# Mutations in an antibody Fv modelled against a putative phage metallopeptidase

The target is an archaeal putative phage metallopeptidase domain-containing protein, with the sequence: MNVEKAPDIQILLDRLLAAFEFAGEMQHVNTARIIAMRSHDSKARAYARIWNFPDIWQKALDVKTYYIIEVLAHHFDPLNEEEKLKVLIHELMHIPKTFSGALVPHLCFNKRINDKSVNVFYEKFKKAEREMPPASSERTQSIYTPAE

The starting binder is an antibody Fv, with these heavy and light variable domains: VH: QVQLVQSGAEVKKPGSSVKVSCKASGGSISNDIVGWVRQAPGQGLEWVGSVVPKYGETNYARKFQGRVTITADKSSNIAYMELTSLRFEDTAVYYCARVENDYGGYESTPPDYGFDVWGQGTTVTVSS VL: QSALTQPPSASGSPGQSVTISCTGTYNDIGRPGGVSWYQQHAGKVPKLMIFEVSKRPSGVPDRFSGSKSGNTASLTVSGLQAEDEADYYCSSITFLDPIVVFGGGTKLTVL

Here is the predicted structure of the unmutated complex.
């Protein structure tokens, strides 16, 4: 199995979600329950993908909702930073407001998850990063969820 | 393996409409990407549009904006392309083709559309 | 509107190598992502020869290879055979809002 935890991608996700929280966006997303993974030598045709977590599994295992964002190293790693962030934003946009473990399709309720809508979020991210305090130590505390 | 079989040739007058069908067998296309590509006589390949049957999501080439409708019926495993207000330059062979999409439990960002299965083509002739 | 640029023709003798270029922009070719190549014999349907820049579908011989550098993708056919005489098309998609773009095609003649 060529899949591993991706701390570098987790840092990018934490950066995105901190900025979105500052901007009042994506407040339904619990950063502590988004797991970044990296796959190597995958045959899948994707830069990244987001995995659902079906409710029946959550109940069967008595666990809270999680999402996995997987980057495919061969396709994702050569992207520049702006492109990497846009791919990650694209995957985050599939998380429903209910944070249920389901996924929002690319076209839902007159909204599209596409290049245009991703760029709207990317511009909000850039603006938030310019306006945030230089030290983000208080944001690190909000990443950790108490056990049980 | 998946095979795509298209409806038969059509002869149409200018200003009319045509609806071409594309039936898949040997596997489901419900999770795939189904594209429509045409080729005018002596010309190259031209993308018309695509549908993702799972979502009903469509993308159309700007050239066909307002004249094309691409649909899919997941239960019958058939995709359709309807082209309206036909012109003489719409005379072409119309192919359906598919890209296998990954299944179940996730959404992804594809790096390309490599159409690996093609229908036999449907000749549409627009003449008066 | 935007189309990928291919030479209209290419030729080579049996056993030689020929390279067909496909030039676009950063948004369709240059960005890290996929490029596909199709072979079409006269009167036949297109066949996928290369996807994701350099990958071959099952049954495509390894004398067909793909690459890209900057905004230009290349298909190389080595060890030319008579049956390689066909039209060749490149294609790509745009980022995150996939619009498919084809090249104009290259007629490959085996001399």
């Amino acid at each position: 199995m060529n899949v591993e935890k991706a701390p570098d991608i987790q840092i990018l996700l934490d950066r995105l979600l901190a900025a979105f929280e500052f901007a009042g966006e994506m407040q339904h997303v619990n950063t502590a329950r988004i797991i970044a993974m990296r796959s190597h030598d995958s045959k899948a045709r994707a830069y990244a993908r987001i995995w659902n977590f079906p409710d029946i599994w959550q109940k069967a295992l008595d666990v809270k909702t999680y999402y996995i964002i997987e980057v495919l190293a061969h396709h994702f790693d050569p992207l520049n930073e702006e492109e990497k962030l846009k791919v990650l934003i694209h995957e985050l946009m599939h998380i429903p407001k209910t944070f249920s473990g389901a996924l929002v399709p690319h076209l839902c309720f007159n909204k599209r998850i596409n290049d245009k809508s991703v760029n709207v979020f990317y511009e909000k991210f850039k603006k938030a990063e310019r306006e945030m305090p230089p030290a983000s130590s208080e944001r690190t505390q909000s990443i950790y969820t108490p056990a049980e | 393996q998946v095979q795509l079989v298209q409806s038969g040739a059509e002869v149409k007058k200018p200003g009319s409409s045509v609806k071409v069908s594309c039936k898949a067998s040997g596997g489901s296309i419900s999770n795939d990407i189904v594209g429509w590509v045409r080729q005018a006589p002596g010309q190259g390949l031209e993308w018309v549009g695509s549908v993702v049957p799972k979502y009903g999501e469509t993308n159309y080439a700007r050239k066909f904006q307002g004249r094309v409708t691409i649909t899919a019926d997941k239960s019958s495993n058939i995709a359709y392309m309807e082209l309206t207000s036909l012109r003489f330059e719409d005379t072409a062979v119309y192919y359906c083709a598919r890209v296998e999409n990954d299944y179940g439990g996730y959404e992804s960002t594809p790096p390309d559309y490599g159409f690996d299965v093609w229908g036999q083509g449907t000749t549409v002739t627009v003449s008066s | 509107q935007s189309a990928l640029t291919q030479p209209p023709s290419a030729s080579g003798s049996p056993g030689q190598s020929v390279t067909i270029s496909c030039t676009g922009t950063y948004n369709d070719i240059g960005r890290p992502g996929g490029v596909s190549w199709y072979q079409q014999h006269a009167g036949k349907v297109p066949k996928l020869m290369i996807f994701e820049v350099s990958k071959r579908p099952s049954g495509v011989p390894d004398r067909f290879s793909g690459s890209k550098s900057g905004n230009t993708a290349s298909l190389t056919v080595s060890g030319l055979q008579a049956e390689d005489e066909a039209d060749y098309y490149c294609s790509s998609i745009t980022f995150l809002d996939p619009i498919v773009v084809f090249g104009g095609g290259t007629k490959l003649t085996v001399l």

Numbering is sequential along each chain. Binder residues are marked heavy or light, and unmarked residues belong to the target. All structures here are computed, and all effects on binding are judged from a model's scoring of the interface rather than measured.

The site spans a loop and strand from K43 to W51, helical surfaces bearing H75, E83, K86, V87, H94 and D115, and a loop containing H106. At the start, heavy CDR-H3 lies along A44 to R49, while light CDR-L1 and CDR-L3 meet the helices. Each variant is compared with its parent, the best design up to that point.

## Heavy D32S

Heavy D32S, in CDR-H1, is predicted to be beneficial. Neither aspartate nor serine makes a steady target contact, but the backbone of heavy G114 gains a hydrogen bond to R45. The effect is presumably indirect, perhaps a shift in the neighboring loops once the charge is removed. This variant becomes the parent.

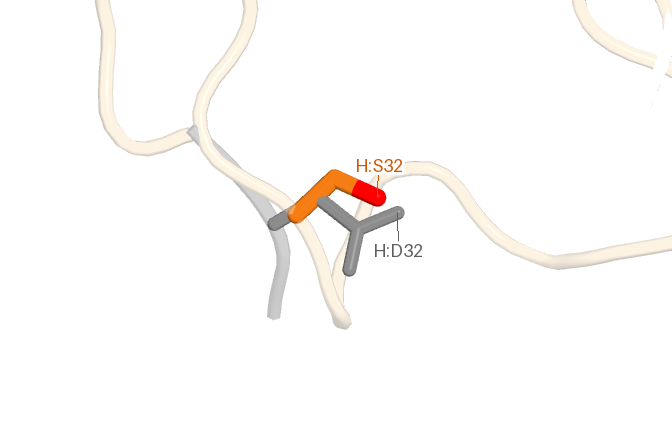
Heavy D32S, with no target residue near enough to draw; in the close-ups, old side chains are gray, new ones orange and target residues blue. Here and below, any dashes link polar atoms that lie close in one sampled model; a bond that most other predictions lack is treated as absent in the text.

## Heavy K54Y/N101D and light R31V

Heavy K54Y/N101D with light R31V is strongly disfavored by the calculation. In the parent, light R31 of CDR-L1 forms a salt bridge with E83, which valine cannot make, while heavy K54 and heavy N101 have no steady contacts. The variant cannot be placed reliably on the target, so the cause stays open, and the parent is kept.

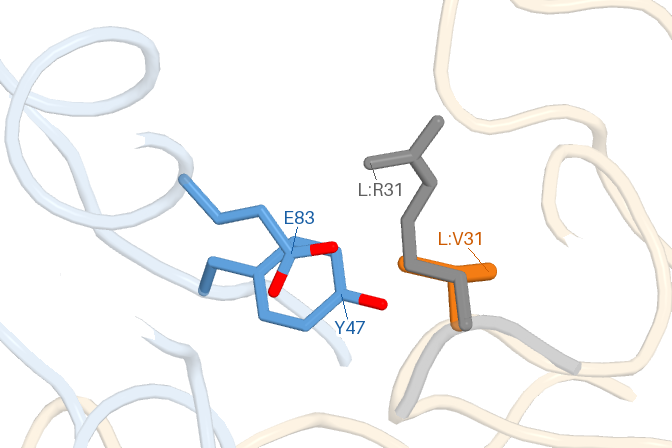
Light R31V, superposed on the parent's pose near target Y47 and E83.

## Heavy Y106K and light Y26F/D97T

Heavy Y106K with light Y26F/D97T is inferior by the score. Heavy Y106, in CDR-H3, only grazes the target, whereas the lysine lies against R49 and W51, bringing two positive charges together. Light Y26F removes the hydroxyl that bonds to E83, and the ring loses contact too. Either cost could outweigh the new hydrogen bond from light T97 to the D115 backbone. The mutations are dropped.

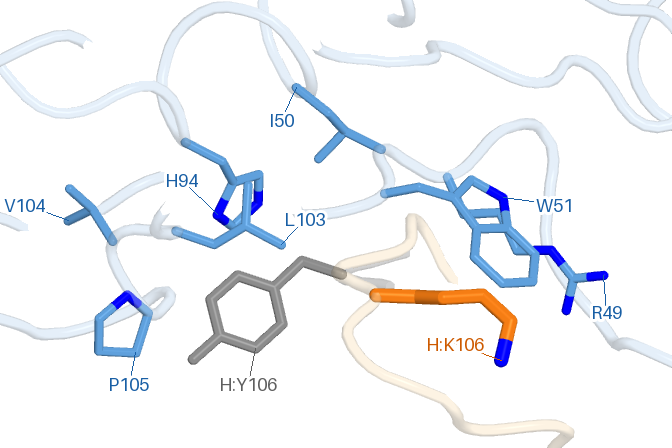
Heavy Y106K among target R49, I50, W51, H94 and L103.

## Heavy G104R

Heavy G104R, in CDR-H3, is predicted to be deleterious and is not retained. The glycine just brushes W51, and with arginine the model finds no dependable binding mode. A long cationic side chain may fit poorly so near R49, or the loop may need glycine's backbone freedom.

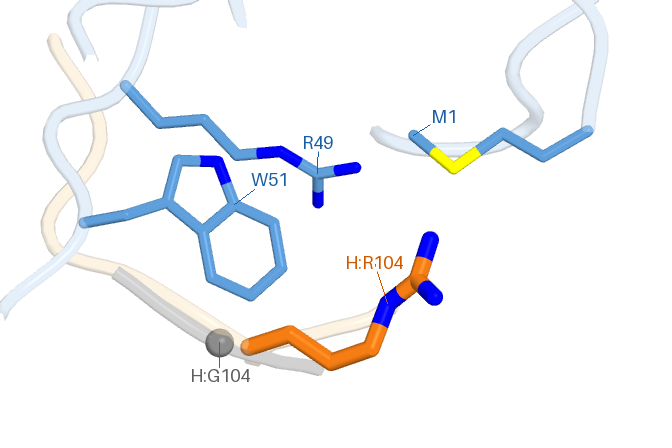
Heavy G104R with target M1, R49 and W51.

## Heavy N101L/G105P and light L96P

Heavy N101L/G105P with light L96P is far inferior by the score, and the parent stands. Light L96, in CDR-L3, normally rests against K86, H90, D115 and V118; heavy G105 lightly touches I50 and W51, and heavy N101 has no steady partner. Proline would shorten the leucine's reach and constrain both loops, but without a trustworthy pose this remains conjecture.

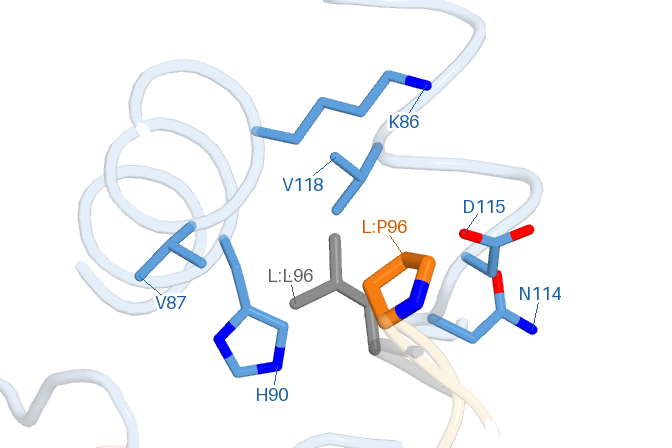
Light L96P, superposed on the parent's pose near target K86, V87, H90, D115 and V118.

## Heavy N101D/Y103F and light R31V

Heavy N101D/Y103F with light R31V is favored by the calculation. Unlike the asparagine, heavy D101 contacts R45 and hydrogen-bonds to its backbone, and heavy Y106 now reaches H106. Heavy position 103 has no steady contact before or after. Light V31 gives up the E83 salt bridge, and the bond from heavy G114 to R45 disappears, so neither seems essential.

Two of these mutations also appeared with heavy K54Y. The contrast suggests that heavy K54Y is harmful, that heavy Y103F is helpful, or both. All three mutations are carried forward.

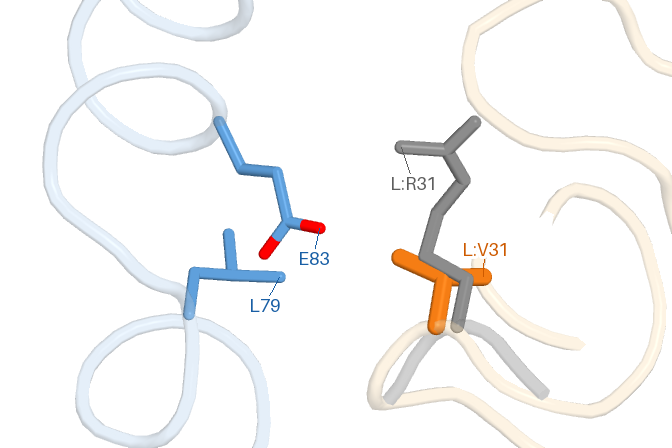
Light R31V beside target L79 and E83.

## Heavy D101A/G104A and light G33A

Heavy D101A/G104A with light G33A is disfavored by the calculation. Both added methyl groups find partners, heavy A104 at W51 and light A33 at Y47, and light A33 takes over the backbone hydrogen bond to Y47 from light P32. However, heavy A101 loses its hold on R45, and light L96 loses a backbone bond with D115. These polar losses plausibly outweigh the extra packing, and the parent is unchanged.

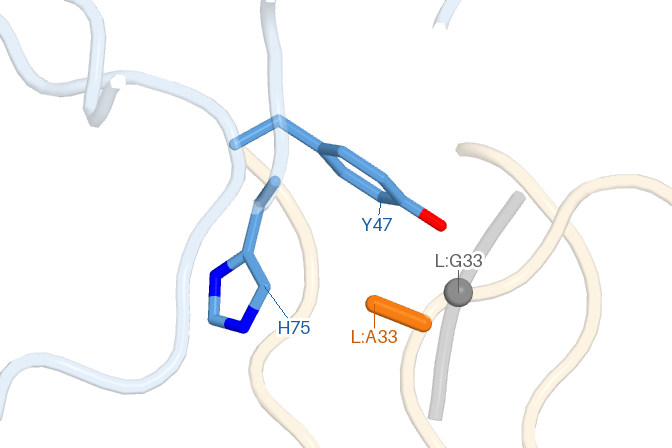
Light G33A with target Y47 and H75.

## Heavy Y106F and light P32K/E52D

Heavy Y106F with light P32K/E52D is predicted to be strongly deleterious. Heavy F106 keeps the backbone bond with I50 and the contacts with H94 and L103, but lacks the tyrosine's hydrogen bond to H106. Light K32 lies against Y47, without the proline's backbone bond to it or its contacts with P78 and L79. New hydrogen bonds, from light D52 to H74 and from heavy T58 and heavy N59 to R112, apparently fail to compensate. The variant is set aside.

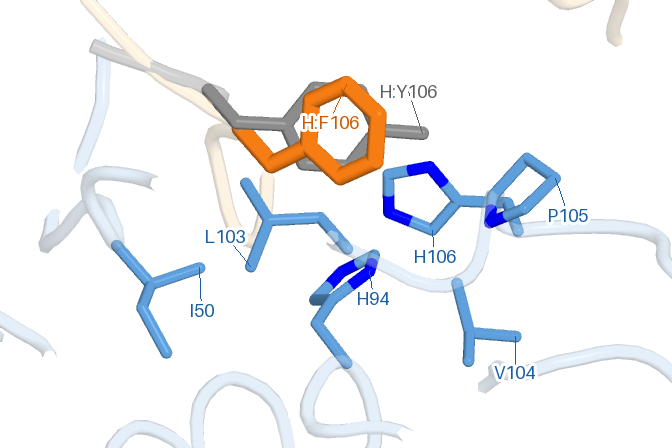
Heavy Y106F among target I50, H94, L103, P105 and H106.

## Heavy D101Q and light P32G/D97S

Heavy D101Q with light P32G/D97S is superior by the score. Heavy Q101 preserves both contacts with R45, so a negative charge seems unnecessary there. Light S97 settles against D115, which the aspartate only skimmed, perhaps because like charges no longer meet. Light G32 surrenders most of the proline's contacts.

CDR-H3 meanwhile gains hydrogen bonds involving backbone atoms: heavy E100 with R45, heavy S108 with Y47, and heavy D102 with R49, the last replacing a salt bridge. This closer fit may explain the gain, though no single mutation can be credited. The variant becomes the parent.

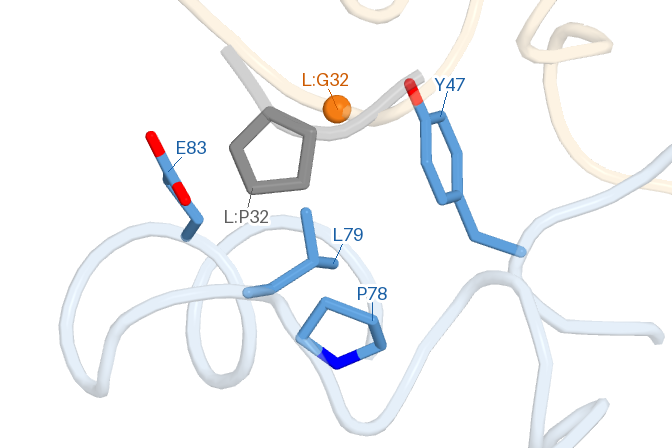
Light P32G with target Y47, P78, L79 and E83.

## Heavy Y106W and light G32Q/F51D

Heavy Y106W with light G32Q/F51D is predicted to be deleterious. Light Q32 restores the backbone bond to Y47, and light D51, a framework residue, forms a salt bridge with R45. Yet the larger heavy W106 loses H94, heavy E100 loses its bond to R45, and heavy E107 its salt bridge with R49. The light chain's gains seem to come at the expense of CDR-H3, and the parent is kept.

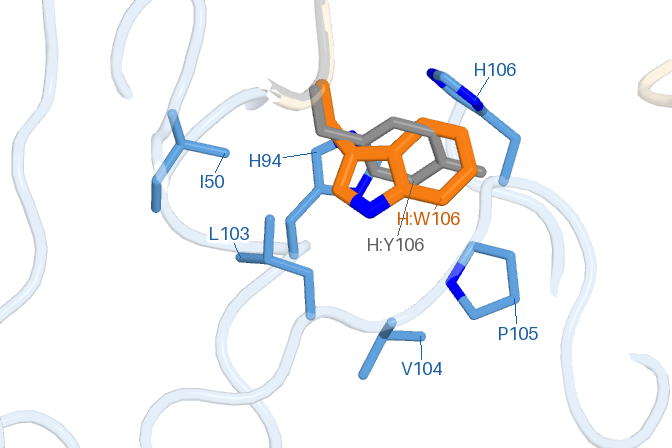
Heavy Y106W among target I50, H94, L103, P105 and H106.

## Heavy D102L/T109L and light F51L

Heavy D102L/T109L with light F51L is heavily disfavored by the calculation. Heavy L109 adds packing with V87 and H90 and backbone bonds with Y47 and A48, and light L51 moves onto R45. Heavy L102, however, trades A44 and R49 for K43, while heavy V99 and heavy E100 release R45 and heavy E57 loses its bond to the H106 backbone. The leucines may reseat the loop unfavorably, and none is retained.

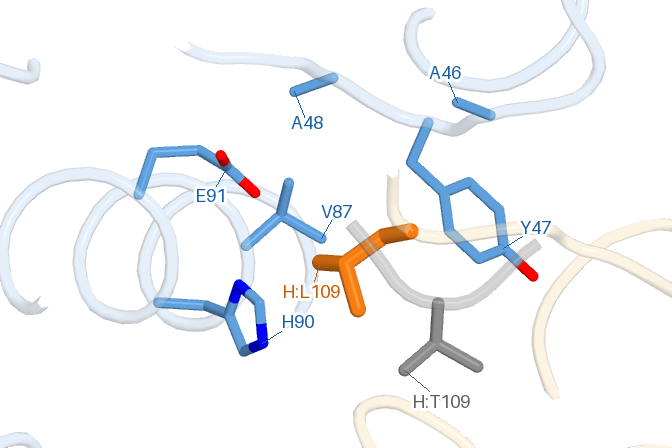
Heavy T109L with target Y47, A48, V87 and H90.

## Heavy D102V/F103W/G104A

Heavy D102V/F103W/G104A is markedly inferior by the score and is discarded. In the parent, heavy D102 engages A44 and R49, and the next two residues lie loosely by R49. No credible pose emerges for the variant. Added hydrophobic bulk may be a poor match for this basic patch.

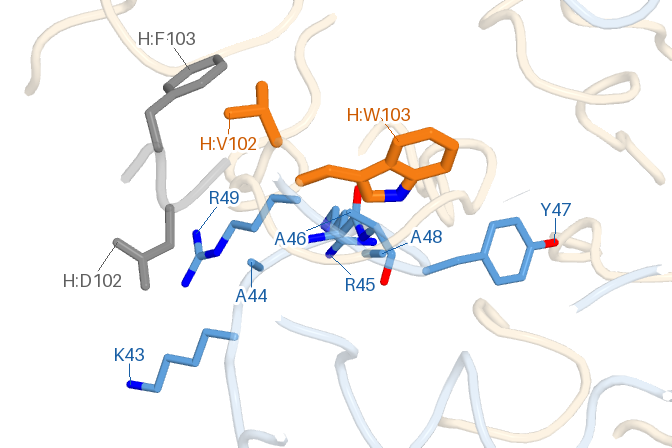
Heavy D102V/F103W, superposed on the parent's pose along target K43 to R49.

## Heavy Q101Y and light N27Y/V31K

Heavy Q101Y with light N27Y/V31K is predicted to be highly deleterious, leaving the parent in place. The mutations replace the glutamine that bonds to R45, an asparagine at the fringe of D115, and the valine against E83. Lysine could in principle pair with E83, but the pose is too uncertain to show this or to explain the loss.

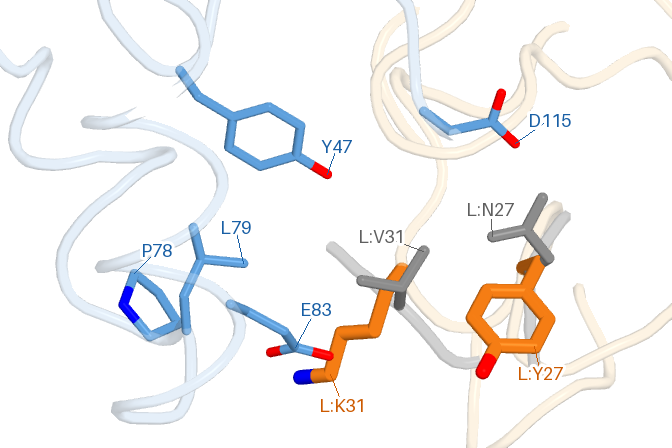
Light N27Y/V31K with target Y47, L79, E83 and D115.

## Heavy T109P

Heavy T109P is strongly disfavored by the calculation and is not adopted. The threonine only grazes A46, Y47 and H90, whereas proline presses against H90. Although light G33 and light S97 gain hydrogen bonds, heavy D102 loses its bond to R49, light Y26 its packing with E83, and light E52 its packing with H75. Such scattered changes from one mutation suggest that a stiffer CDR-H3 backbone shifts the whole Fv.

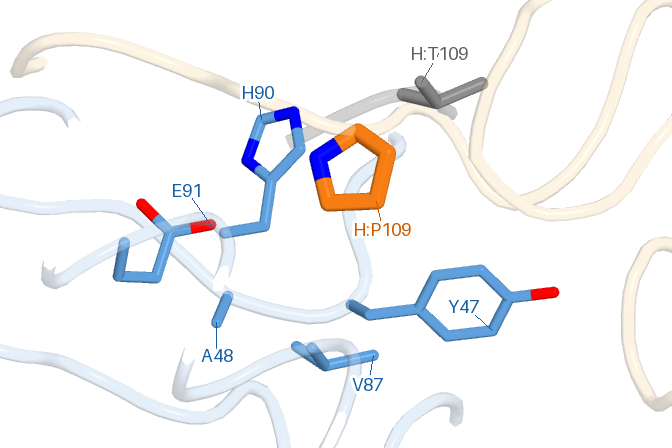
Heavy T109P with target Y47, A48, V87 and H90.

## Heavy Y106F and light F95Y/S97D

Heavy Y106F with light F95Y/S97D is far inferior by the score, so the parent remains. Heavy Y106 loses its hydroxyl beside H94, L103 and P105, light F95 gains one amid Y47, E83 and V87, and a negative charge returns next to D115. Any of these could contribute, but the model offers no reliable complex to distinguish them.

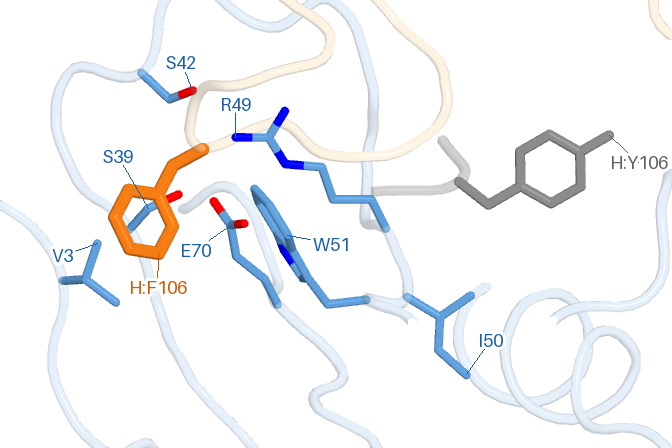
Heavy Y106F, superposed on the parent's pose, with target residues including R49, I50 and W51.

## Heavy G114A

Heavy G114A, near the base of CDR-H3, is predicted to be deleterious. Both glycine and alanine make only marginal contact with R45, but heavy V99 and heavy E100 lose their hold on that arginine. The methyl group probably disturbs the loop's arrangement around it, and glycine is kept.

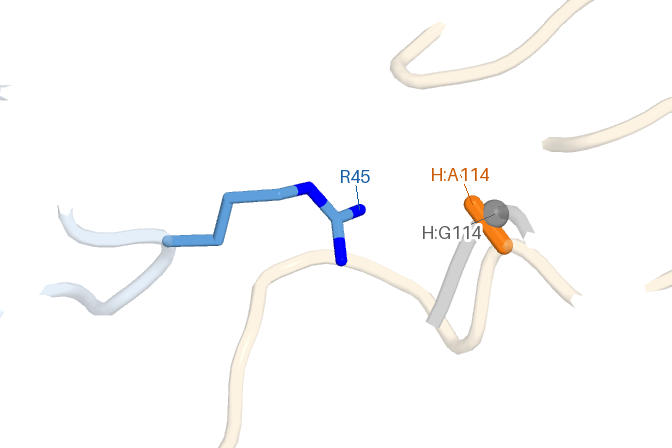
Heavy G114A beside target R45.

## Heavy Q101S/G105D and light E52M

Heavy Q101S/G105D with light E52M is sharply disfavored by the calculation. Heavy D105 gains packing with W51 and a backbone bond with N52, but R45 loses three partners: heavy S101 appears too short to reach it, light M52 cannot form the glutamate's salt bridge, and heavy E100 lets go. Heavy E57 also loses its hydrogen bonds to H106. These losses likely dominate, and the variant is dropped.

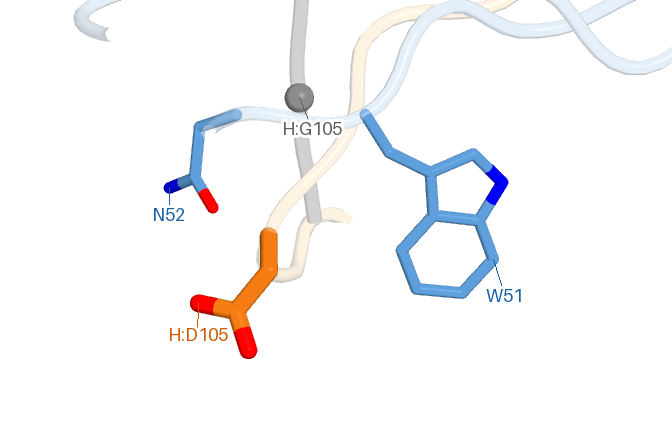
Heavy G105D with target W51 and N52.

## What the predictions favor at this site

The best design overall carries heavy D32S/N101Q/Y103F and light R31V/P32G/D97S. It is far superior to the starting design by the score, and its predicted interface is moderately confident.

Its sequences are: VH: QVQLVQSGAEVKKPGSSVKVSCKASGGSISNSIVGWVRQAPGQGLEWVGSVVPKYGETNYARKFQGRVTITADKSSNIAYMELTSLRFEDTAVYYCARVEQDFGGYESTPPDYGFDVWGQGTTVTVSS VL: QSALTQPPSASGSPGQSVTISCTGTYNDIGVGGGVSWYQQHAGKVPKLMIFEVSKRPSGVPDRFSGSKSGNTASLTVSGLQAEDEADYYCSSITFLSPIVVFGGGTKLTVL

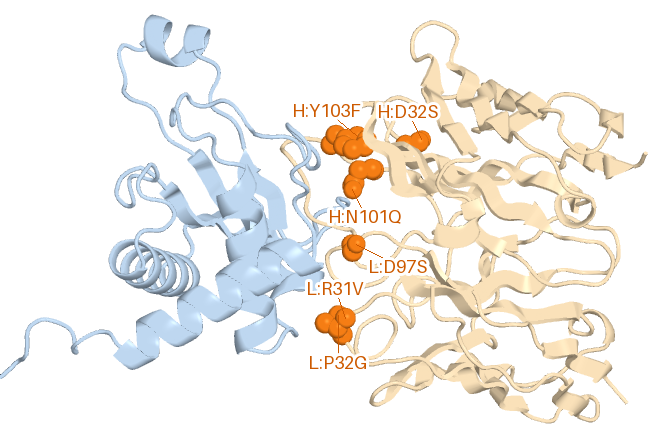
The final complex, with the target pale blue, the binder pale orange and side chains that differ from the start as orange spheres.

The predictions favor a CDR-H3 that follows the target from A44 to I50, held largely by hydrogen bonds involving the backbone. R45 is the hub, met by heavy V99, E100, Q101, P110 and P111 and by the carboxylate of light E52. Heavy position 101 appears to suit a polar side chain that reaches the R45 backbone, such as glutamine or aspartate. R49 is served by heavy D102 and the acidic heavy E107. Heavy Y106 provides an aromatic ring against H94, L103 and P105, and heavy E57 bonds to H106.

On the helices, the models favor the hydroxyl of light Y26 at E83, the hydrophobic light F95 and L96 around V87, and a small neutral residue at light position 97 beside D115. Several of these preferences are tentative, since they rest on mutations made together.

The clearest things to avoid come from single mutations: arginine at heavy 104, proline at heavy 109 and alanine in place of heavy G114. The combined variants also caution against positive charge near R49 and against new contacts that cost CDR-H3 its grip on R45.